# Mutating an antibody Fv against a Lactobacillus VRR-NUC domain protein

The starting design was an antibody Fv modelled against a VRR-NUC domain-containing protein from Lactobacillus. Structures and binding outcomes alike are computational estimates, and none was measured. Numbering runs sequentially along each chain, without an antibody numbering scheme.

Target: MQKKIQLALSKHQCTVFRANVGKIRLPDGRFFSTGLPKGFSDLFGFRWTDGKVFFIEVKRADGKARAEQTTFHKMLQSHNIIHGIARTVNDALMIIDGGLVGYGY

Starting design: VH: QVQLQESGPGLVKPSETLSLTCTVSGYSITNEDKWNWIRQPFGKGLEWMGYIFYNGITNFNPSLKNRVTISRDTSKNQFSLKLSSVTAADTAVYYCARLNYKLYFDYWGQGTTVTVSS VL: DIQMTQSPSSLSASVGDRVTITCRASQDVFDVLNWYQQKPGKAPKLLIYYASDLYSGVPSRFSGSGSGTDYTFTISSLQPEDIATYFCQQSLSYPLTFGGGTKLEIK

Backbone model:
Amino acid sequence: MQKKIQLALSKHQCTVFRANVGKIRLPDGRFFSTGLPKGFSDLFGFRWTDGKVFFIEVKRADGKARAEQTTFHKMLQSHNIIHGIARTVNDALMIIDGGLVGYGY
Amino acid sequence: QVQLQESGPGLVKPSETLSLTCTVSGYSITNEDKWNWIRQPFGKGLEWMGYIFYNGITNFNPSLKNRVTISRDTSKNQFSLKLSSVTAADTAVYYCARLNYKLYFDYWGQGTTVTVSS
Amino acid sequence: DIQMTQSPSSLSASVGDRVTITCRASQDVFDVLNWYQQKPGKAPKLLIYYASDLYSGVPSRFSGSGSGTDYTFTISSLQPEDIATYFCQQSLSYPLTFGGGTKLEIK
């Protein structure tokens, strides 16, 4: 679902990135940290029409937010940032085009 | 209830500029929606021409080759279409319509016929 | 640009018949596809959005299905008041595009 949402958004007058949260093992055995906090949304970007940023947490139909994701959501909520939980492409499009804050939490 | 109504001349001469206004009642055009112009040549399908967004940003159909301008007068709750250098191919029924954030056209004007003729 | 190819362009059917209209997109529209009814001399009226969702107040005999590039609109039991032209329309990418329409007549 995440790849499908990312592809649809890439066609919909916005720029979207997939966040890589965690550590990557290097060939020499060291770890590279991405620098993003636990709970960071799966997808983020900005709307071309007004430059507003958005954050999209992708969940399966029965998926629930983890504690780290809830902490991240509360931070976004406190700053009135477009964000929400998307289970379908339609969810993601509604969050972005509607400027929804905290959708699905 | 939201209502849209087109107004403007029904006859335009070739090479001149077509100018239409959509008056919106029951809803502010400065809310987060897209205000569109859509045309339908006689016996043909619908063609999206462009929109103006609540913040004044516009987006136009590239097929109209920069002949389109959409503007607004927020004090009158109106948005307007200008189509330059018209030909007979621009003869159509012109609609104004709202695209809401769920990405469908829920409110339409009744349409106004514009004929391009000498 | 996403081209919407609609078929058939015209259709005659009897009251009570099942009517099916198809819409093919030139690329995936991710179910961001709407169906409208347009009666003679009137503006289009929304029936179906997001490929399969019935708009408020629309009779349940109207339905939509499909995914990817292939979408179908169905009237389960044709009624006399369903004489109209029907259009599909995608809202995924700009320019927004419409199918060529299907003119539906009653025999």

The light-chain loops lay along the target helix carrying K4, L7, A8 and K11, and also reached H12, Q13 and helical V89, N90 and L93. Heavy-chain CDR-H3 covered target H12, L93, M94, D97 and G98. CDR-H2 met target Q13 and the loop at T49 and D50, while heavy-chain E32 formed a salt bridge with target R47.

## Step 1: Light-chain F30V

Light-chain F30V left predicted binding about the same and was not kept. In CDR-L1, phenylalanine had spanned target K4, L7, A8, K11 and V89, whereas valine reached only K4 and V89. Light-chain Y50 also lost its hydrogen bond to the target N90 backbone. The contacts do not explain why these losses cost so little.

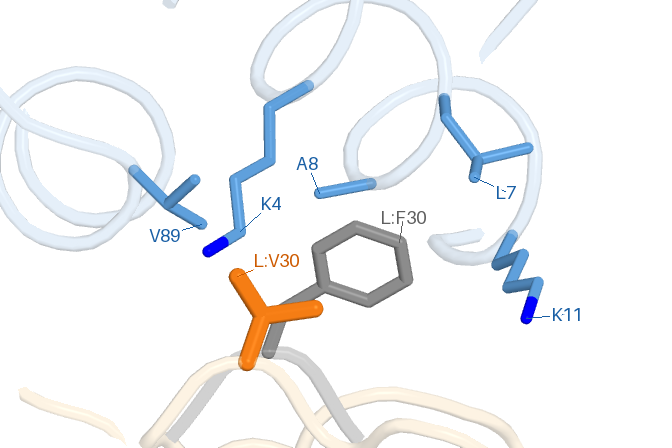
Light-chain F30V beside target K4, L7, A8, K11 and V89, with the old side chain gray, the new one orange and target residues blue. In every panel, a dashed line is a polar contact in that particular model; the text counts only contacts that most of the models share.

## Step 2: Heavy-chain N55D and Y101K, light-chain L92P

Heavy-chain N55D and Y101K with light-chain L92P were strongly disfavored by the calculation and dropped. The variant could not be placed reliably. Heavy-chain N55 had grazed target T49 and D50, and Y101 had covered target M94, D97 and G98. Light-chain L92 had rested against target A8 and K11, its backbone hydrogen-bonding to H12. Losing hydrophobic cover or stiffening CDR-L3 with proline could have contributed.

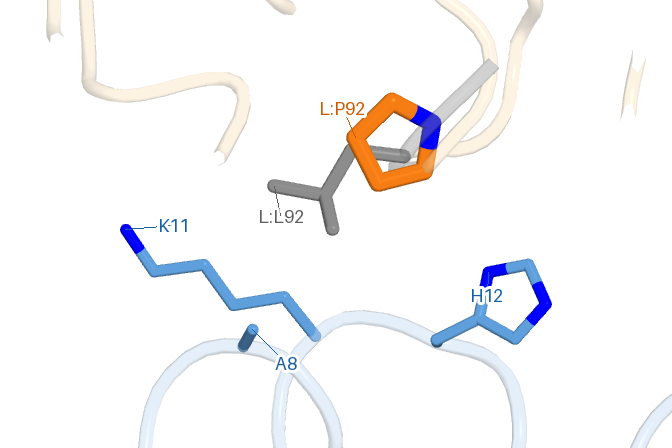
Light-chain L92P near target A8, K11 and H12, with the variant laid onto the earlier design's pose.

## Step 3: Heavy-chain I57S and L103N, light-chain S93E

Heavy-chain I57S and L103N plus light-chain S93E were predicted to diminish binding sharply and were discarded. No dependable binding geometry emerged. Heavy-chain I57 had touched target T49, L103 had sat against target H12 and L93, and light-chain S93 had hydrogen-bonded to the target K11 backbone. Exchanging hydrophobic side chains for polar ones may have hurt, though no mutation was isolated.

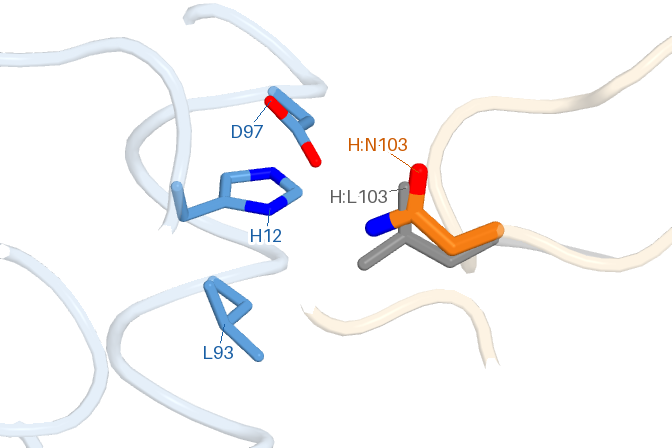
Heavy-chain L103N near target H12, L93 and D97, with the variant superimposed on the earlier design's pose.

## Step 4: Heavy-chain I57Y

The calculation favored heavy-chain I57Y, which became the best design so far. Both isoleucine and tyrosine at this CDR-H2 position leaned on target T49, so the gain involved no new partner. The broader ring plausibly covered that loop more fully.

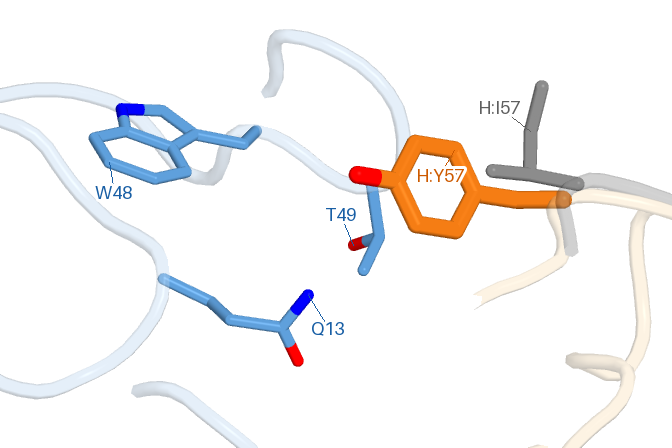
Heavy-chain I57Y with target Q13, W48 and T49.

## Step 5: Heavy-chain F53Q, light-chain Q27W and Y50E

Combining heavy-chain F53Q with light-chain Q27W and Y50E greatly diminished predicted binding, so none was retained. Heavy-chain Q53 kept contact with target T49 and added a hydrogen bond, and L103 reached target D97. Light-chain W27 lay against target K11 without glutamine's hydrogen bond. Light-chain E50 still touched and hydrogen-bonded to target N90, though tyrosine's backbone bond was gone. The new polar contacts may not have repaid the cost of shedding water.

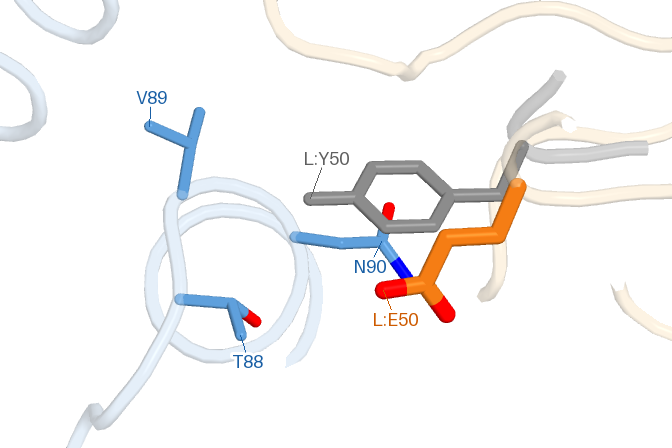
Light-chain Y50E alongside target T88, V89 and N90.

## Step 6: Heavy-chain Y54R

Heavy-chain Y54R was predicted to boost binding and joined I57Y in the best design so far. Tyrosine's hydrogen bond to target D50 disappeared, and arginine sat near positively charged target R47 and K52, which does not explain a gain.

The benefit may have been indirect. Heavy-chain E32 gained contact with target G98 and no longer sat near the like-charged D50. Heavy-chain Y51 settled against target Q13, and Y57 reached target W48.

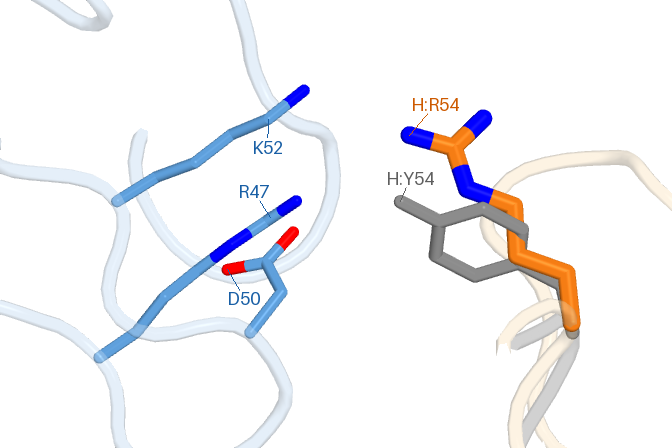
Heavy-chain Y54R among target R47, D50 and K52.

## Step 7: Light-chain S91A

With light-chain S91A, predicted binding hardly moved, and serine stayed. Both residues at this CDR-L3 position only brushed target H12, suggesting that the hydroxyl contributed little.

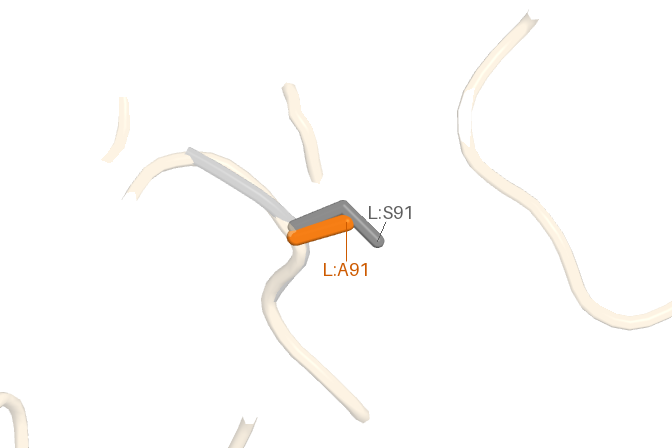
Light-chain S91A, with no target residue close enough to be drawn.

## Step 8: Heavy-chain Y51M, light-chain Y50R and Y94R

Heavy-chain Y51M together with light-chain Y50R and Y94R was heavily disfavored by the calculation and set aside. The variant's position on the target was uncertain. Heavy-chain Y51 and light-chain Y94 had both met target Q13, the former with a hydrogen bond, while light-chain Y50 had engaged target N90. Swapping these rings for flexible, mostly charged side chains may have disrupted both patches.

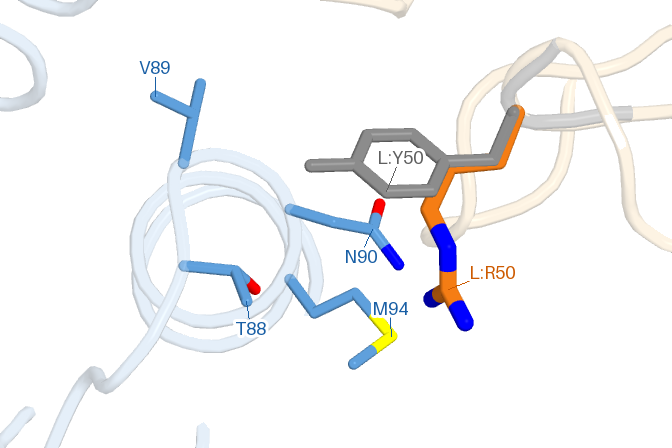
Light-chain Y50R near target T88, V89, N90 and M94, with the variant laid onto the earlier design's pose.

## Step 9: Heavy-chain N59Q

Heavy-chain N59Q made no clear difference to predicted binding and was not adopted. Asparagine had only skimmed target Q13, while the longer glutamine hydrogen-bonded to it. That bond perhaps just replaced one with water.

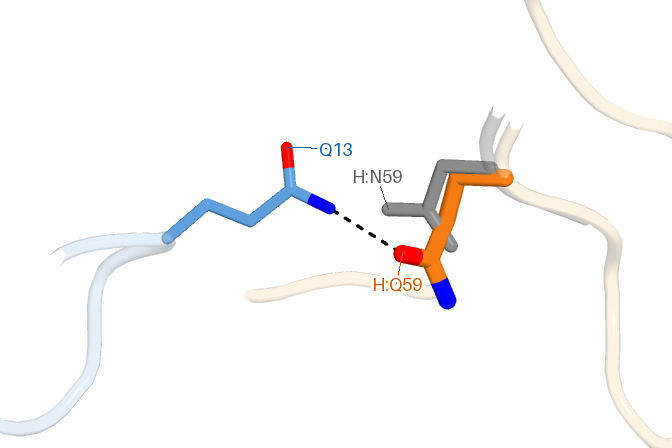
Heavy-chain N59Q next to target Q13.

## Step 10: Heavy-chain Y101F

The calculation was indifferent to heavy-chain Y101F, so tyrosine remained. Phenylalanine preserved the CDR-H3 contacts with target M94, D97 and G98. The ring apparently did the work here, with little help from the hydroxyl.

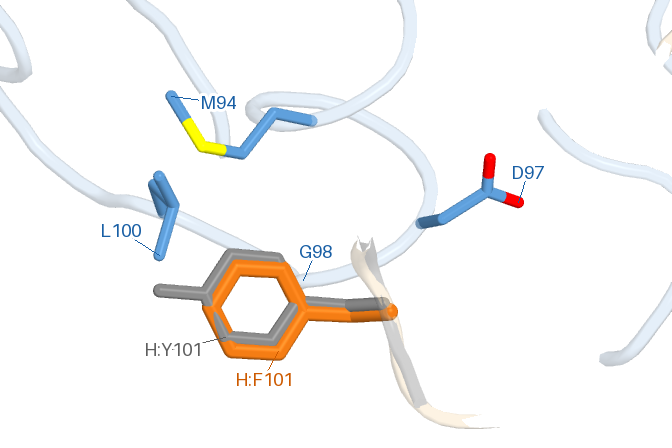
Heavy-chain Y101F with target M94, D97, G98 and L100.

## Step 11: Light-chain F30L

Light-chain F30L was predicted to diminish binding and was not kept. Leucine retained target K4, A8 and V89 but lost L7. Light-chain L92 and S93 both lost their hold on target K11, while heavy-chain L103 gained contact with target D97.

Valine had also lost L7, without penalty, in the starting design. The disturbance of CDR-L3 therefore seems a likelier cause than smaller size alone.

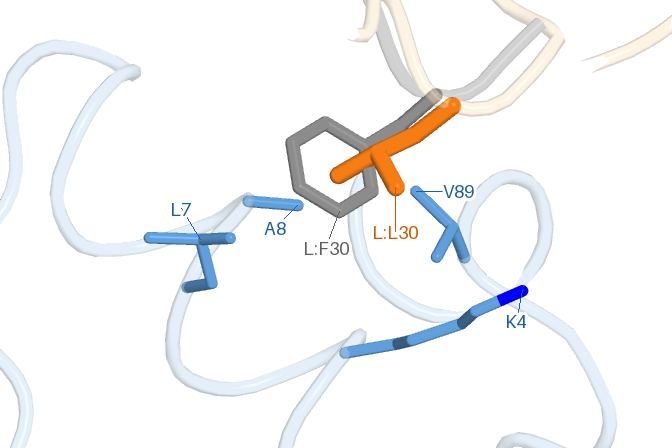
Light-chain F30L facing target K4, L7, A8 and V89.

## Step 12: Heavy-chain F53M, light-chain Y50N and Y94I

Heavy-chain F53M with light-chain Y50N and Y94I was favored by the calculation, and all three entered the best design so far. Heavy-chain M53 kept target T49 but gave up the D50 contact that phenylalanine had by then acquired. Light-chain N50 touched target N90 without the backbone hydrogen bond, and I94 still met target Q13.

Heavy-chain Y51 lost its contacts with target Q13, and heavy-chain K34 lost a salt bridge to target D97. These losses leave the gain unexplained, and no single mutation can take the credit.

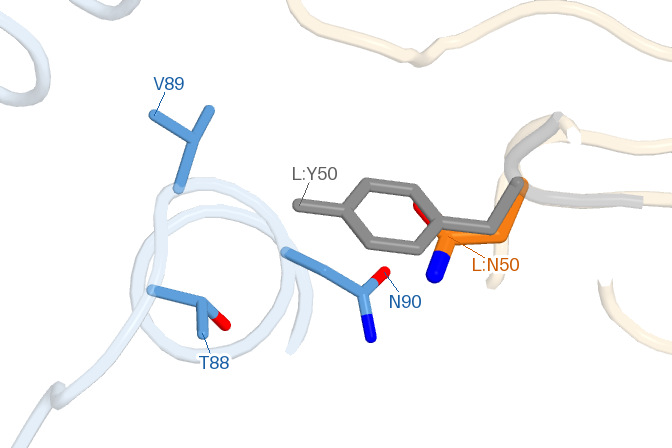
Light-chain Y50N beside target T88, V89 and N90.

## Step 13: Light-chain S91R

Predicted binding fell with light-chain S91R, which was dropped. Like serine, arginine made only marginal contact with target H12. Heavy-chain Y101 gained target L100 and light-chain V32 pressed against target L93, but heavy-chain L103 lost target H12. The bulky side chain may have displaced its neighbors.

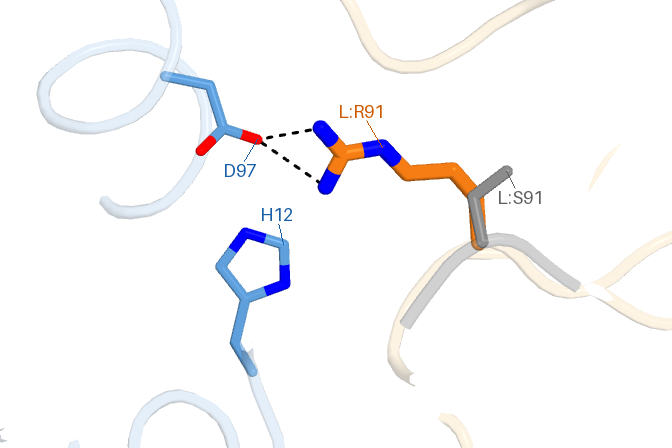
Light-chain S91R with target H12 and D97.

## Step 14: Light-chain S91D

Light-chain S91D was neither favored nor disfavored by the calculation, and serine again stayed. Aspartate also just grazed target H12, while heavy-chain E32 gained contact with target D97. Alongside the alanine and arginine results, this suggested that the position tolerated compact side chains, even a negative one.

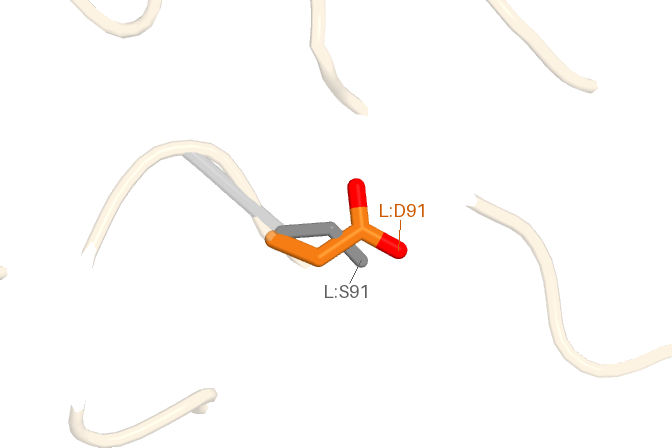
Light-chain S91D, with no target residue near enough to show.

## Step 15: Heavy-chain Y101I, light-chain N50D and L92P

A large drop in predicted binding followed heavy-chain Y101I with light-chain N50D and L92P, and none was carried forward. Heavy-chain I101 kept target M94 and G98 but lost D97. Light-chain D50 traded packing for a hydrogen bond to target N90. Light-chain P92 kept the backbone bond to target H12 but lost A8 and K11.

The heavy-chain E32 salt bridge to target R47 also went, as did contacts from heavy-chain Y57 to target W48 and light-chain S93 to target K11. New links, including heavy-chain K34 to target D97 and N59 to target Q13, apparently could not compensate.

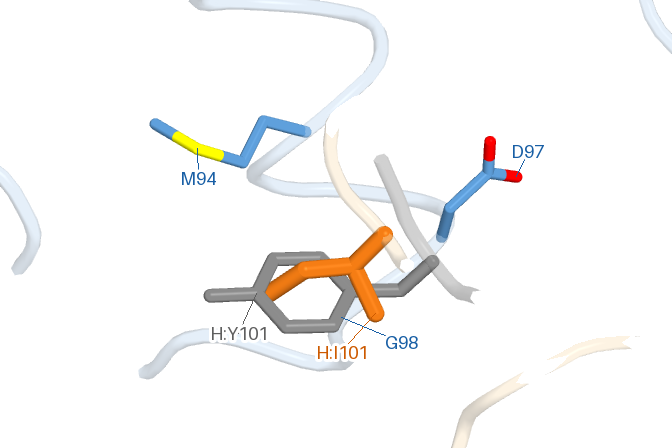
Heavy-chain Y101I against target M94, D97 and G98.

## Step 16: Heavy-chain N59S

Predicted binding held level with heavy-chain N59S, which was not retained. Asparagine's faint contact with target Q13 gave way to no consistent contact at all. Since glutamine had also been neutral, this position seemed peripheral.

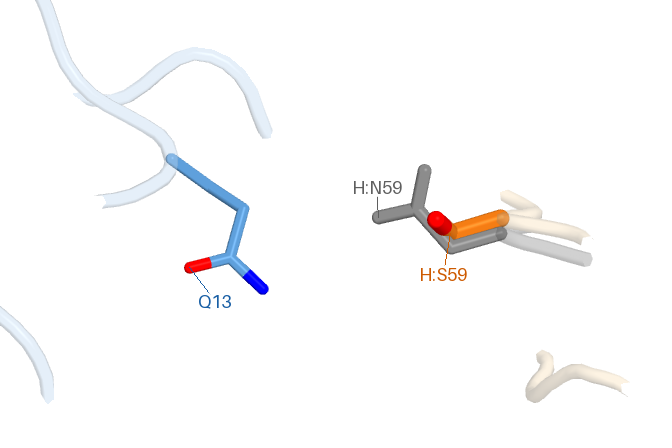
Heavy-chain N59S near target Q13.

## Step 17: Heavy-chain E32L and Y101H, light-chain V32L

The calculation strongly disfavored heavy-chain E32L and Y101H with light-chain V32L, and the set was discarded. Heavy-chain L32 could not form glutamate's salt bridge and only skimmed target R47, D97 and G98. Heavy-chain H101 kept target G98 but lost M94 and D97.

Light-chain L32 met target L93 more firmly than valine had, yet heavy-chain K102 lost target M94, heavy-chain L103 lost target L93, and light-chain N50 lost target N90. This broad retreat from the helix probably added to the cost of the missing charge pair.

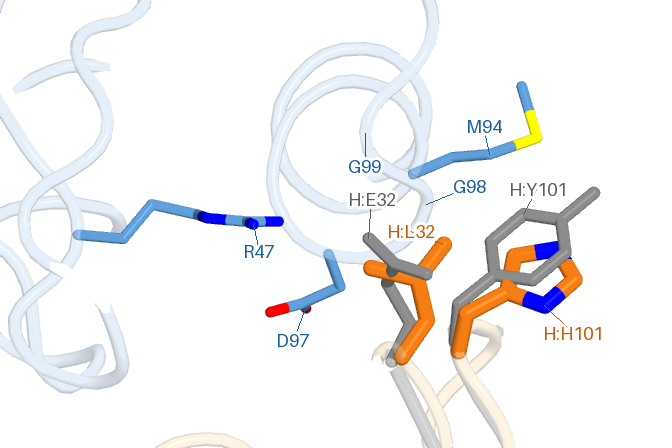
Heavy-chain E32L and Y101H with target R47, M94, D97, G98 and G99.

## Step 18: Heavy-chain N55D, light-chain F30Y and N50S

Heavy-chain N55D plus light-chain F30Y and N50S was predicted to diminish binding greatly and was not adopted. Heavy-chain N55 had come to hydrogen-bond with the target T49 backbone, whereas aspartate made no lasting contact. Light-chain Y30 added target K11 to phenylalanine's partners, and S50 exchanged packing for a hydrogen bond to target N90.

Heavy-chain K34 and R54 gained salt bridges to target D97 and D50, respectively, although R54 also neared the like-charged R47. Aspartate's inability to donate a side-chain hydrogen bond may have mattered, but it was never tested alone.

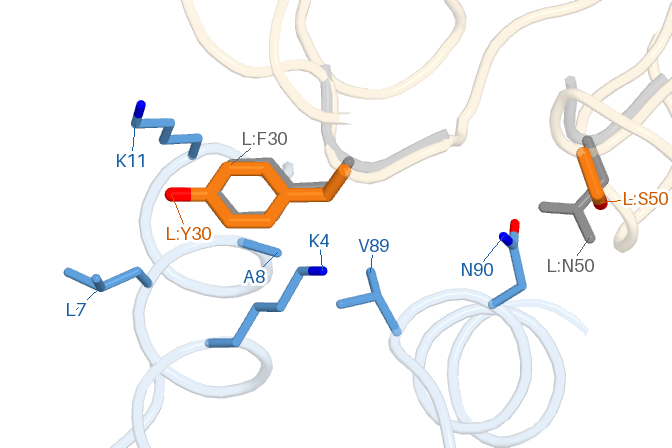
Light-chain F30Y and N50S with target K4, L7, A8, K11, V89 and N90.

## The final design and what this target wants

The best design overall came from step 12 and carried heavy-chain F53M, Y54R and I57Y with light-chain Y50N and Y94I. Its interface was modelled with confidence, and its predicted binding was far better than at the start.

Final design: VH: QVQLQESGPGLVKPSETLSLTCTVSGYSITNEDKWNWIRQPFGKGLEWMGYIMRNGYTNFNPSLKNRVTISRDTSKNQFSLKLSSVTAADTAVYYCARLNYKLYFDYWGQGTTVTVSS VL: DIQMTQSPSSLSASVGDRVTITCRASQDVFDVLNWYQQKPGKAPKLLIYNASDLYSGVPSRFSGSGSGTDYTFTISSLQPEDIATYFCQQSLSIPLTFGGGTKLEIK

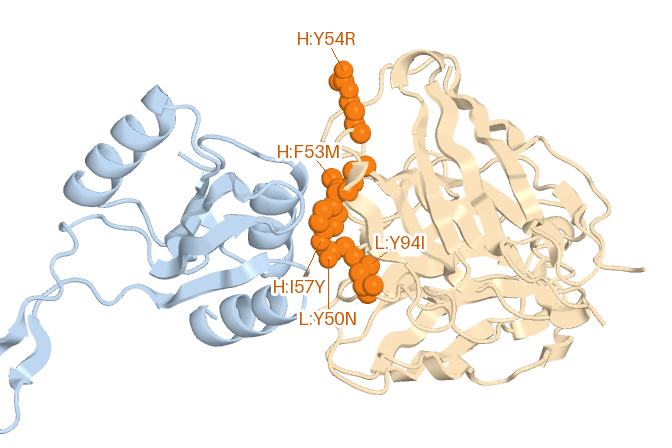
The whole final complex, with the target pale blue, the binder pale orange and side chains that differ from the start as orange spheres.

The predictions favored hydrophobic cover on the target helices. That meant tyrosine or phenylalanine at heavy-chain 101 over target M94, D97 and G98, with heavy-chain L103 against target H12 and L93. Light-chain F30 and L92 covered the helix around target A8, although valine was tolerated at 30.

Along the target W48–T49 loop, the calculation favored heavy-chain Y57 and, apparently indirectly, R54. Heavy-chain M53 at target T49, light-chain N50 at target N90 and light-chain I94 at target Q13 were supported only as a set. The favored design also held polar links from heavy-chain E32 to target R47, heavy-chain N55 to the target T49 backbone, and light-chain Q27 and S93 to target K11.

Taken singly, arginine at light-chain 91 and leucine at light-chain 30 were disfavored. Light-chain P92, acidic residues at light-chain 50 or heavy-chain 55, and lysine, isoleucine or histidine at heavy-chain 101 appeared only in strongly disfavored combinations, so they remain suspects. Overall, the predictions favored preserving the packing and existing polar links, and gave little reason to chase extra hydrogen bonds or salt bridges.